The starting design is a 65-residue helical minibinder for which the model finds no reliable position on its target, a BLUF domain-containing protein from Breoghania.

Target: MGLYQICYRSQIHDHVLHGDMDAEIERTTTRLRRLNRLNGITGALILTDTHIFQLIEGRVETIEDALECAAQDPRHHSIEILSRKAVEYRLFHDSWLYFADLRMDTDRDLPADIAAVMPNPATASVSDVLGLMGHVSGDLAEGHLTNELMLI

Starting design: SEELIERIDALSRRLANSPGASEEVRERLRDGILRALMRLVYGVDPEADPMLTEVERFFDEIDSQ

The two are predicted to dock like this:
Amino acid sequence: MGLYQICYRSQIHDHVLHGDMDAEIERTTTRLRRLNRLNGITGALILTDTHIFQLIEGRVETIEDALECAAQDPRHHSIEILSRKAVEYRLFHDSWLYFADLRMDTDRDLPADIAAVMPNPATASVSDVLGLMGHVSGDLAEGHLTNELMLI
Amino acid sequence: SEELIERIDALSRRLANSPGASEEVRERLRDGILRALMRLVYGVDPEADPMLTEVERFFDEIDSQ
Repeated sequence: MGLYQICYRSQIHDHVLHGDMDAEIERTTTRLRRLNRLNGITGALILTDTHIFQLIEGRVETIEDALECAAQDPRHHSIEILSRKAVEYRLFHDSWLYFADLRMDTDRDLPADIAAVMPNPATASVSDVLGLMGHVSGDLAEGHLTNELMLI
Repeated sequence: SEELIERIDALSRRLANSPGASEEVRERLRDGILRALMRLVYGVDPEADPMLTEVERFFDEIDSQ
């Protein structure tokens, strides 16, 4: 009955990038929140211009099934597991899916700890990515997050 | 794809209201439905998953009685 956590990064496939990204984001985040609620999964999804970062937490069997399905998803590739461990508490205990759209097409300033990961999402260290996840969850819990979610 | 989501939702509601299945059978069918939803959300074809087919066959048999 253990609580499990997986964090991964992956590359968005070119055909997805050439399509209607806003429609794809709206559809995917809506469906992920529903799936996560029904499966008891909490977590976050962070979108950049080229990569996604996802953290999921829940029962081990459920989380492993989700990873297996994600590995077969044709919308991304080159999945790299950054963390895979049992945990005592959920990092995102109040969120079926926290979504952050960090695509860099705007002149908008990003918070410094987010900006540390975004220049090199393909090579950001595991520590940097998990630190970002922890910062985001902490800001949500304390109401300090000023970066509005690009949600549906 | 939206049709697949509605189909999965209908199976989930039907399973919740089914009076004739044992709790072990309900749990197996519930897991099958959730796995199909998981595959659909992650862009994998849920109709290739034999568990979704098994759930539908179960309800077809009930309807035929």

All structures and outcomes are computed rather than measured, with changes in binding taken from how a structure prediction model scores each interface. Mutations are always in the binder, and each design is built on and compared with the best design so far.

## Design 1

What does isoleucine 5 to methionine do in the first helix?

Prediction: It comes out ahead and is kept. The binder now takes a defined position, with Met5 against target Arg31. A flexible, nonpolar side chain may suit the hydrocarbon stem of that arginine.

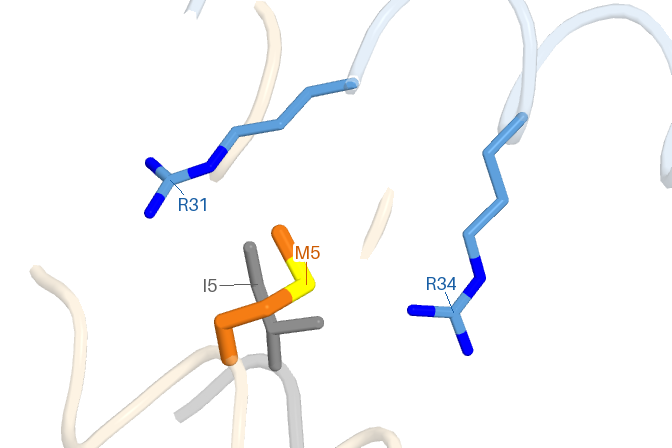
Isoleucine 5 (gray) to methionine (orange), with target Arg31 and Arg34 (blue). These views use one predicted model apiece and draw its polar contacts as dashes; the discussion ignores those that don't recur across predictions.

## Design 2

How does methionine 38 to alanine fare in the second helix?

Prediction: Predicted affinity increases, and the mutation carries forward. Binder Met38 touched target Leu35, Asp65, Ala66 and Cys69, while alanine keeps only Leu35. Elsewhere, binder Ser1 gains a hydrogen bond to target Arg31, and binder Val44 leaves target Cys69. Less bulk may let the helix settle more comfortably.

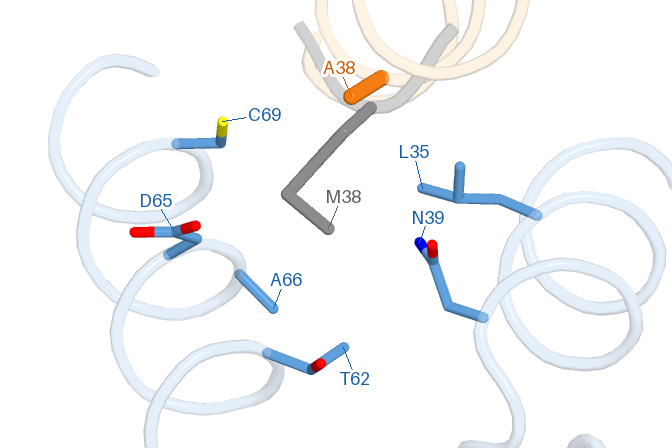
Methionine 38 to alanine, with target Leu35, Asp65, Ala66 and Cys69.

## Design 3

What follows from valine 44 to leucine, in a loop?

Prediction: The design is inferior by the score and is dropped. Either side chain rests on target Gln72, and binder Leu40 newly meets target Arg31, so the contacts do not explain the decline.

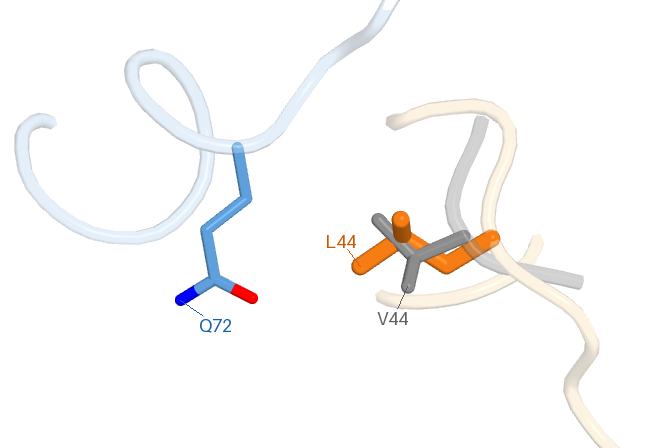
Valine 44 to leucine, beside target Gln72.

## Design 4

What about methionine 5 to isoleucine, arginine 35 to lysine, leucine 37 to tyrosine and proline 50 to glutamate?

Prediction: The design scores about level and is not kept. Binder Tyr37 adds a hydrogen bond to the backbone of target Arg31, while binder Ser1 loses its bond to that residue. Binder Ile5 still lies against the same arginine, so methionine is not essential in this combination. Binder positions 35 and 50 make no lasting contact.

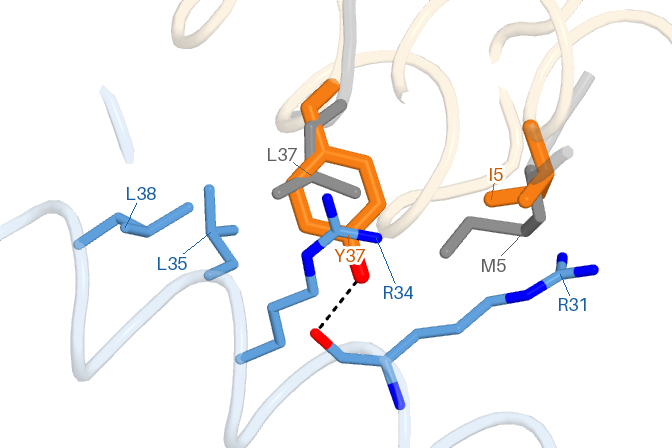
Leucine 37 to tyrosine and methionine 5 to isoleucine, with target Arg31, Arg34 and Leu35.

## Design 5

How do serine 1 to alanine, isoleucine 33 to alanine, leucine 37 to methionine and alanine 38 to serine combine?

Prediction: Predicted affinity decreases sharply, and all are discarded. The binder shifts, and its positions 1, 5, 9, 33, 37 and 41 lose contacts. Binder Ser38 hydrogen-bonds to target Asn39, and salt bridges form to target Arg59, Asp65 and Glu68, but these apparently cannot replace the lost packing.

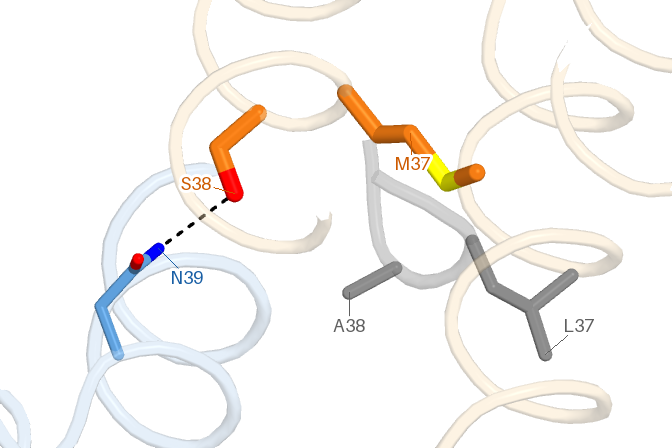
Alanine 38 to serine and leucine 37 to methionine, with target Asn39 and the earlier binder overlaid on this pose.

## Design 6

What comes of glutamate 2 to aspartate, leucine 15 to isoleucine, valine 41 to threonine and valine 44 to alanine?

Prediction: Modelled binding hardly changes, so none is adopted. Binder Thr41, shaped much like valine, preserves the packing on target Arg31, Leu32 and Leu35 and the backbone hydrogen bond to target Arg75. Binder Ala44 no longer reaches target Gln72, and binder positions 2 and 15 were marginal already.

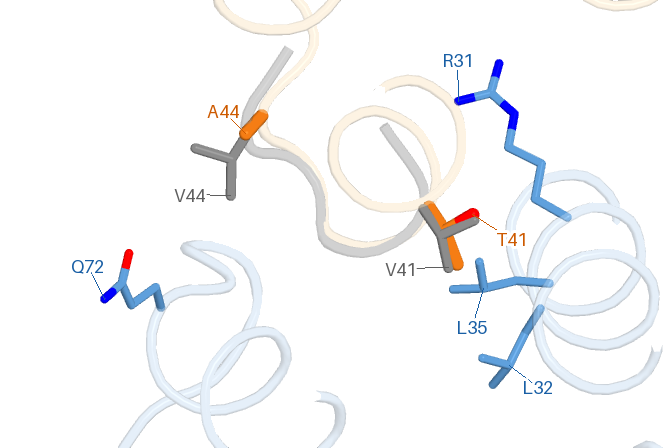
Valine 41 to threonine and valine 44 to alanine, with target Arg31, Leu32, Leu35 and Gln72.

## Design 7

What is the effect of methionine 5 to glutamine?

Prediction: The design is far less likely to bind, by the model, and Met5 stays. The binder can no longer be placed reliably. Glutamine is similar in length but polar, suggesting that the contact with target Arg31 favors a nonpolar partner.

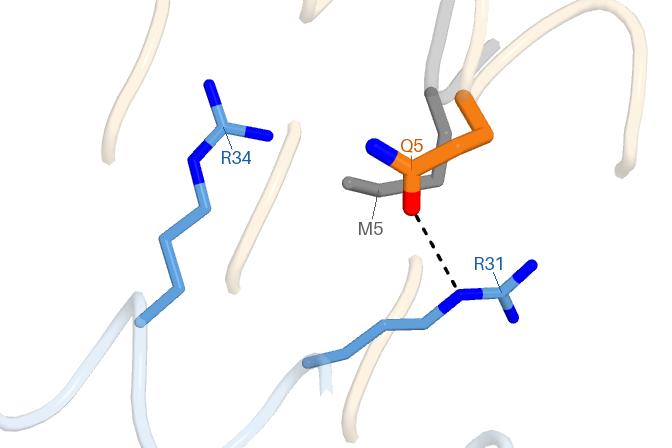
Methionine 5 to glutamine, with target Arg31 and Arg34.

## Design 8

And glutamate 2 to glutamine, in the first helix?

Prediction: It falls far behind and is dropped. Binder Glu2 only grazed target Arg31, yet the binder's placement is now uncertain. Its negative charge may matter even without close contact.

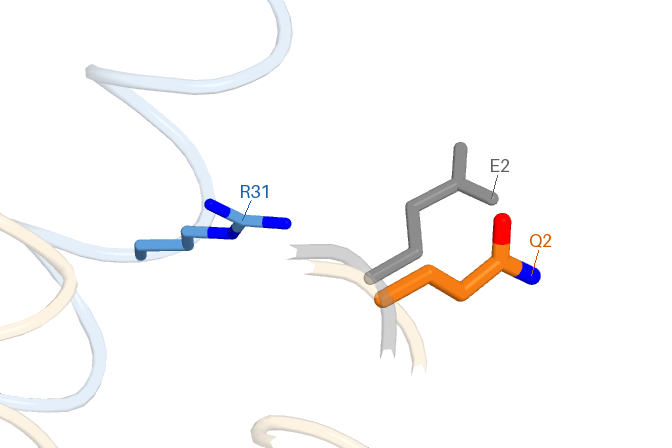
Glutamate 2 to glutamine, with target Arg31.

## Design 9

How does methionine 5 to arginine compare?

Prediction: It is predicted to bind far worse and is set aside. No dependable pose remains, plausibly because a positive charge replaces nonpolar packing beside the positive target Arg31.

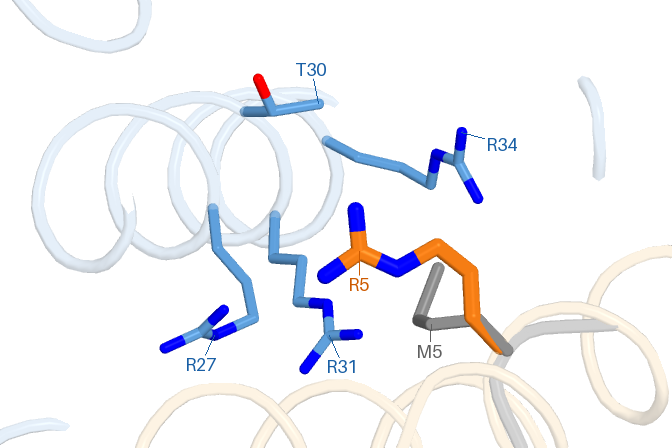
Methionine 5 to arginine, overlaid on the earlier pose, with target Arg27, Thr30, Arg31 and Arg34.

## Design 10

What does leucine 34 to threonine do in the second helix?

Prediction: Predicted affinity decreases, so leucine remains. It lay against target Leu38 and Ile152, whereas threonine merely brushes target Leu35, Leu38 and Asn39. The shorter, more polar side chain probably covers this hydrophobic patch poorly.

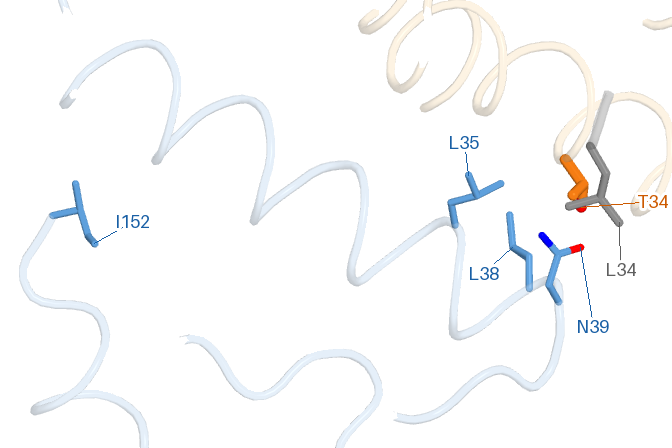
Leucine 34 to threonine, with target Leu35, Leu38, Asn39 and Ile152.

## Design 11

What about arginine 30 to isoleucine, leucine 37 to methionine, arginine 39 to valine and valine 44 to asparagine?

Prediction: The design is far inferior by the score and is abandoned. The model cannot place it with confidence. The replaced residues touched target Ile152, Arg34, Leu35, Gln72 and, faintly, Cys69, and no single mutation can be blamed.

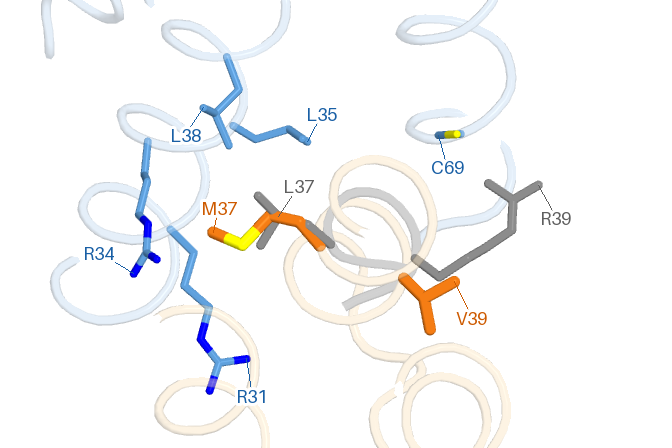
Leucine 37 to methionine and arginine 39 to valine, with target Arg34, Leu35 and Cys69.

## Design 12

How does glutamate 2 to aspartate fare alone?

Prediction: It comes out far behind and is not kept. Binder Asp2 turns a glancing contact with target Arg31 into a salt bridge, and binder Leu40 also meets that arginine. These gains leave the result unexplained.

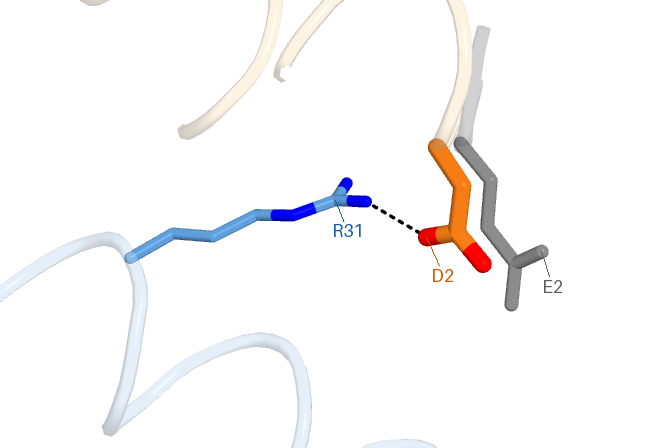
Glutamate 2 to aspartate, with target Arg31.

## Design 13

What follows from arginine 35 to lysine, leucine 37 to phenylalanine, valine 44 to leucine and aspartate 45 to tyrosine?

Prediction: Predicted affinity increases greatly, making this the best design so far. Binder Phe37 keeps target Arg34 and Leu35 and adds target Leu38. Binder Lys35 reaches target Asp65, binder Leu44 spans target Cys69 and Gln72, and binder Tyr45 has no stable partner. Broader nonpolar coverage may be responsible, though no mutation earns individual credit, and Leu44 alone scored worse.

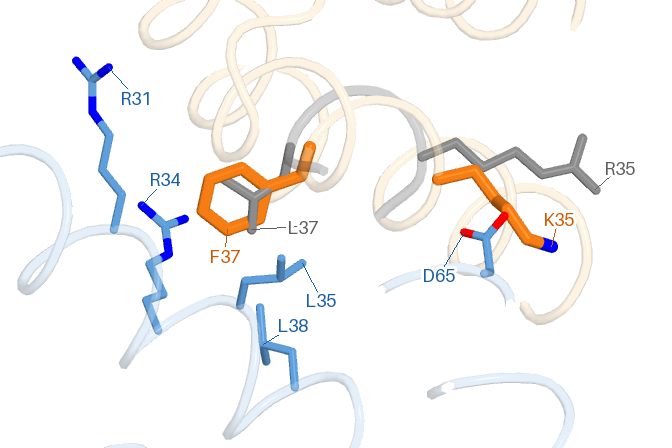
Leucine 37 to phenylalanine and arginine 35 to lysine, with target Arg34, Leu35, Leu38 and Asp65.

## Design 14

What does glutamate 2 to aspartate do on this background?

Prediction: The score is about even, and glutamate stays. Here either acid forms a salt bridge with target Arg31. The contrast with design 12 shows how a mutation's predicted effect can depend on the surrounding sequence.

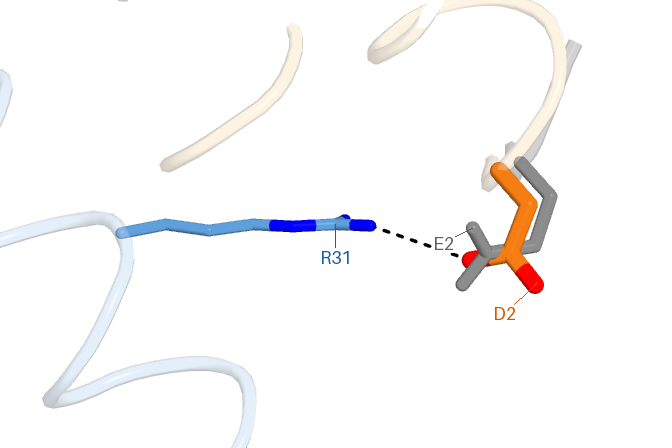
Glutamate 2 to aspartate, beside target Arg31.

## Design 15

How do glutamate 2 to aspartate, glutamate 6 to alanine, serine 12 to leucine and glutamate 47 to glutamine combine?

Prediction: The design is predicted to bind better, and all carry forward. In the third helix, binder Gln47 hydrogen-bonds to target Gln72, which glutamate only skimmed. That may help, but is not tested separately. Binder Asp2 retains the salt bridge, Ala6 makes no lasting contact, and Leu12 grazes target Arg34 and Leu38. Binder Lys35 leaves target Asp65.

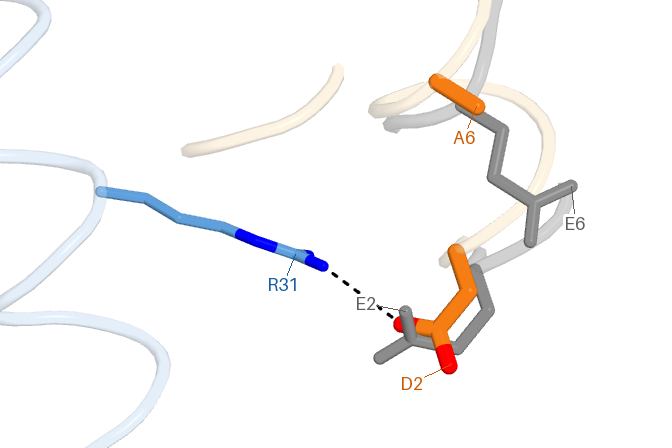
Glutamate 2 to aspartate and glutamate 6 to alanine, with target Arg31.

## Design 16

What comes of methionine 5 to alanine, phenylalanine 37 to tyrosine, tyrosine 42 to isoleucine and leucine 44 to valine?

Prediction: Binding is less likely, by the model, and none is retained. Binder Ala5 scarcely reaches target Arg31. Binder Tyr37 bonds to that arginine's backbone but leaves target Leu38, binder Ile42 loses target Leu32 and Ala70, and binder Val44 moves to target Pro74. Salt bridges to target Arg31 and Asp65 also vanish, so the cost may be shared.

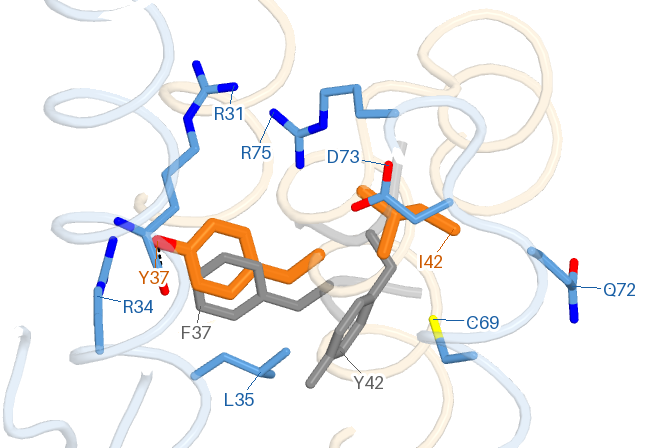
Tyrosine 42 to isoleucine and phenylalanine 37 to tyrosine, with target Arg31, Leu35, Cys69 and Asp73.

## Design 17

What about aspartate 9 to tryptophan, leucine 34 to isoleucine, arginine 39 to methionine and leucine 44 to histidine?

Prediction: Predicted affinity decreases steeply, and the design is dropped. It has no settled position. Removing the charges that paired binder Asp9 with target Arg34 and binder Arg39 with target Asp65 is a plausible cause, though two packing leucines change as well.

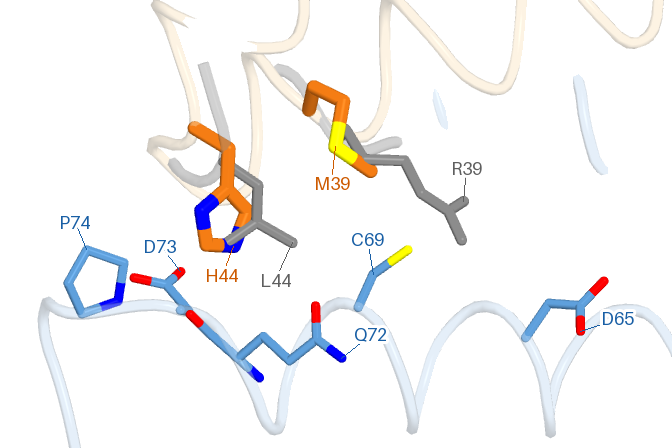
Leucine 44 to histidine and arginine 39 to methionine, with target Asp65, Cys69 and Gln72.

## What the predictions favor

Design 15 is the best overall, with a confidently modelled interface and far better predicted binding than the start.

Its sequence: SDELMARIDALLRRLANSPGASEEVRERLRDGILKAFARLVYGLYPQADPMLTEVERFFDEIDSQ

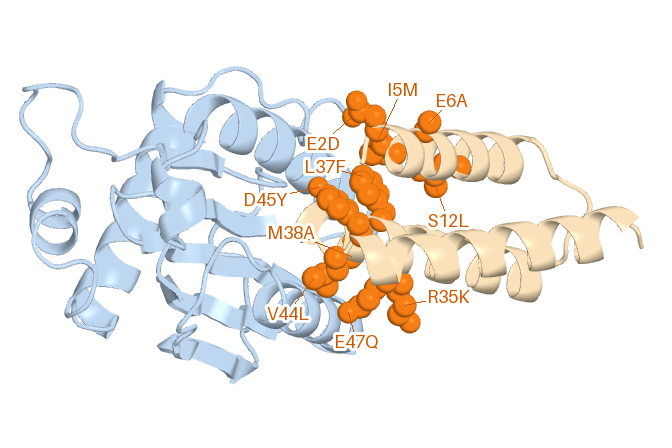
The final complex, with the target pale blue, the binder pale orange and side chains that differ from the start as orange spheres.

The predictions favor a second helix that covers target Leu32, Leu35, Leu38 and Cys69. On the binder, that means large hydrophobic or aromatic side chains at Leu34, Phe37 and Tyr42, a compact Val41 and a small Ala38. Binder Leu44 and Gln47 extend the interface to target Gln72, although each succeeds only as part of a combination.

Around this patch, the model favors complementary charges: acids at binder positions 2 and 9 for target Arg31 and Arg34, and binder Arg39 for target Asp65. It also prefers a nonpolar residue such as methionine at binder position 5.

The changes to avoid, by these predictions, are a polar or positive residue at binder position 5, loss of the charge at 2, a short polar side chain at 34 and a long one at 38.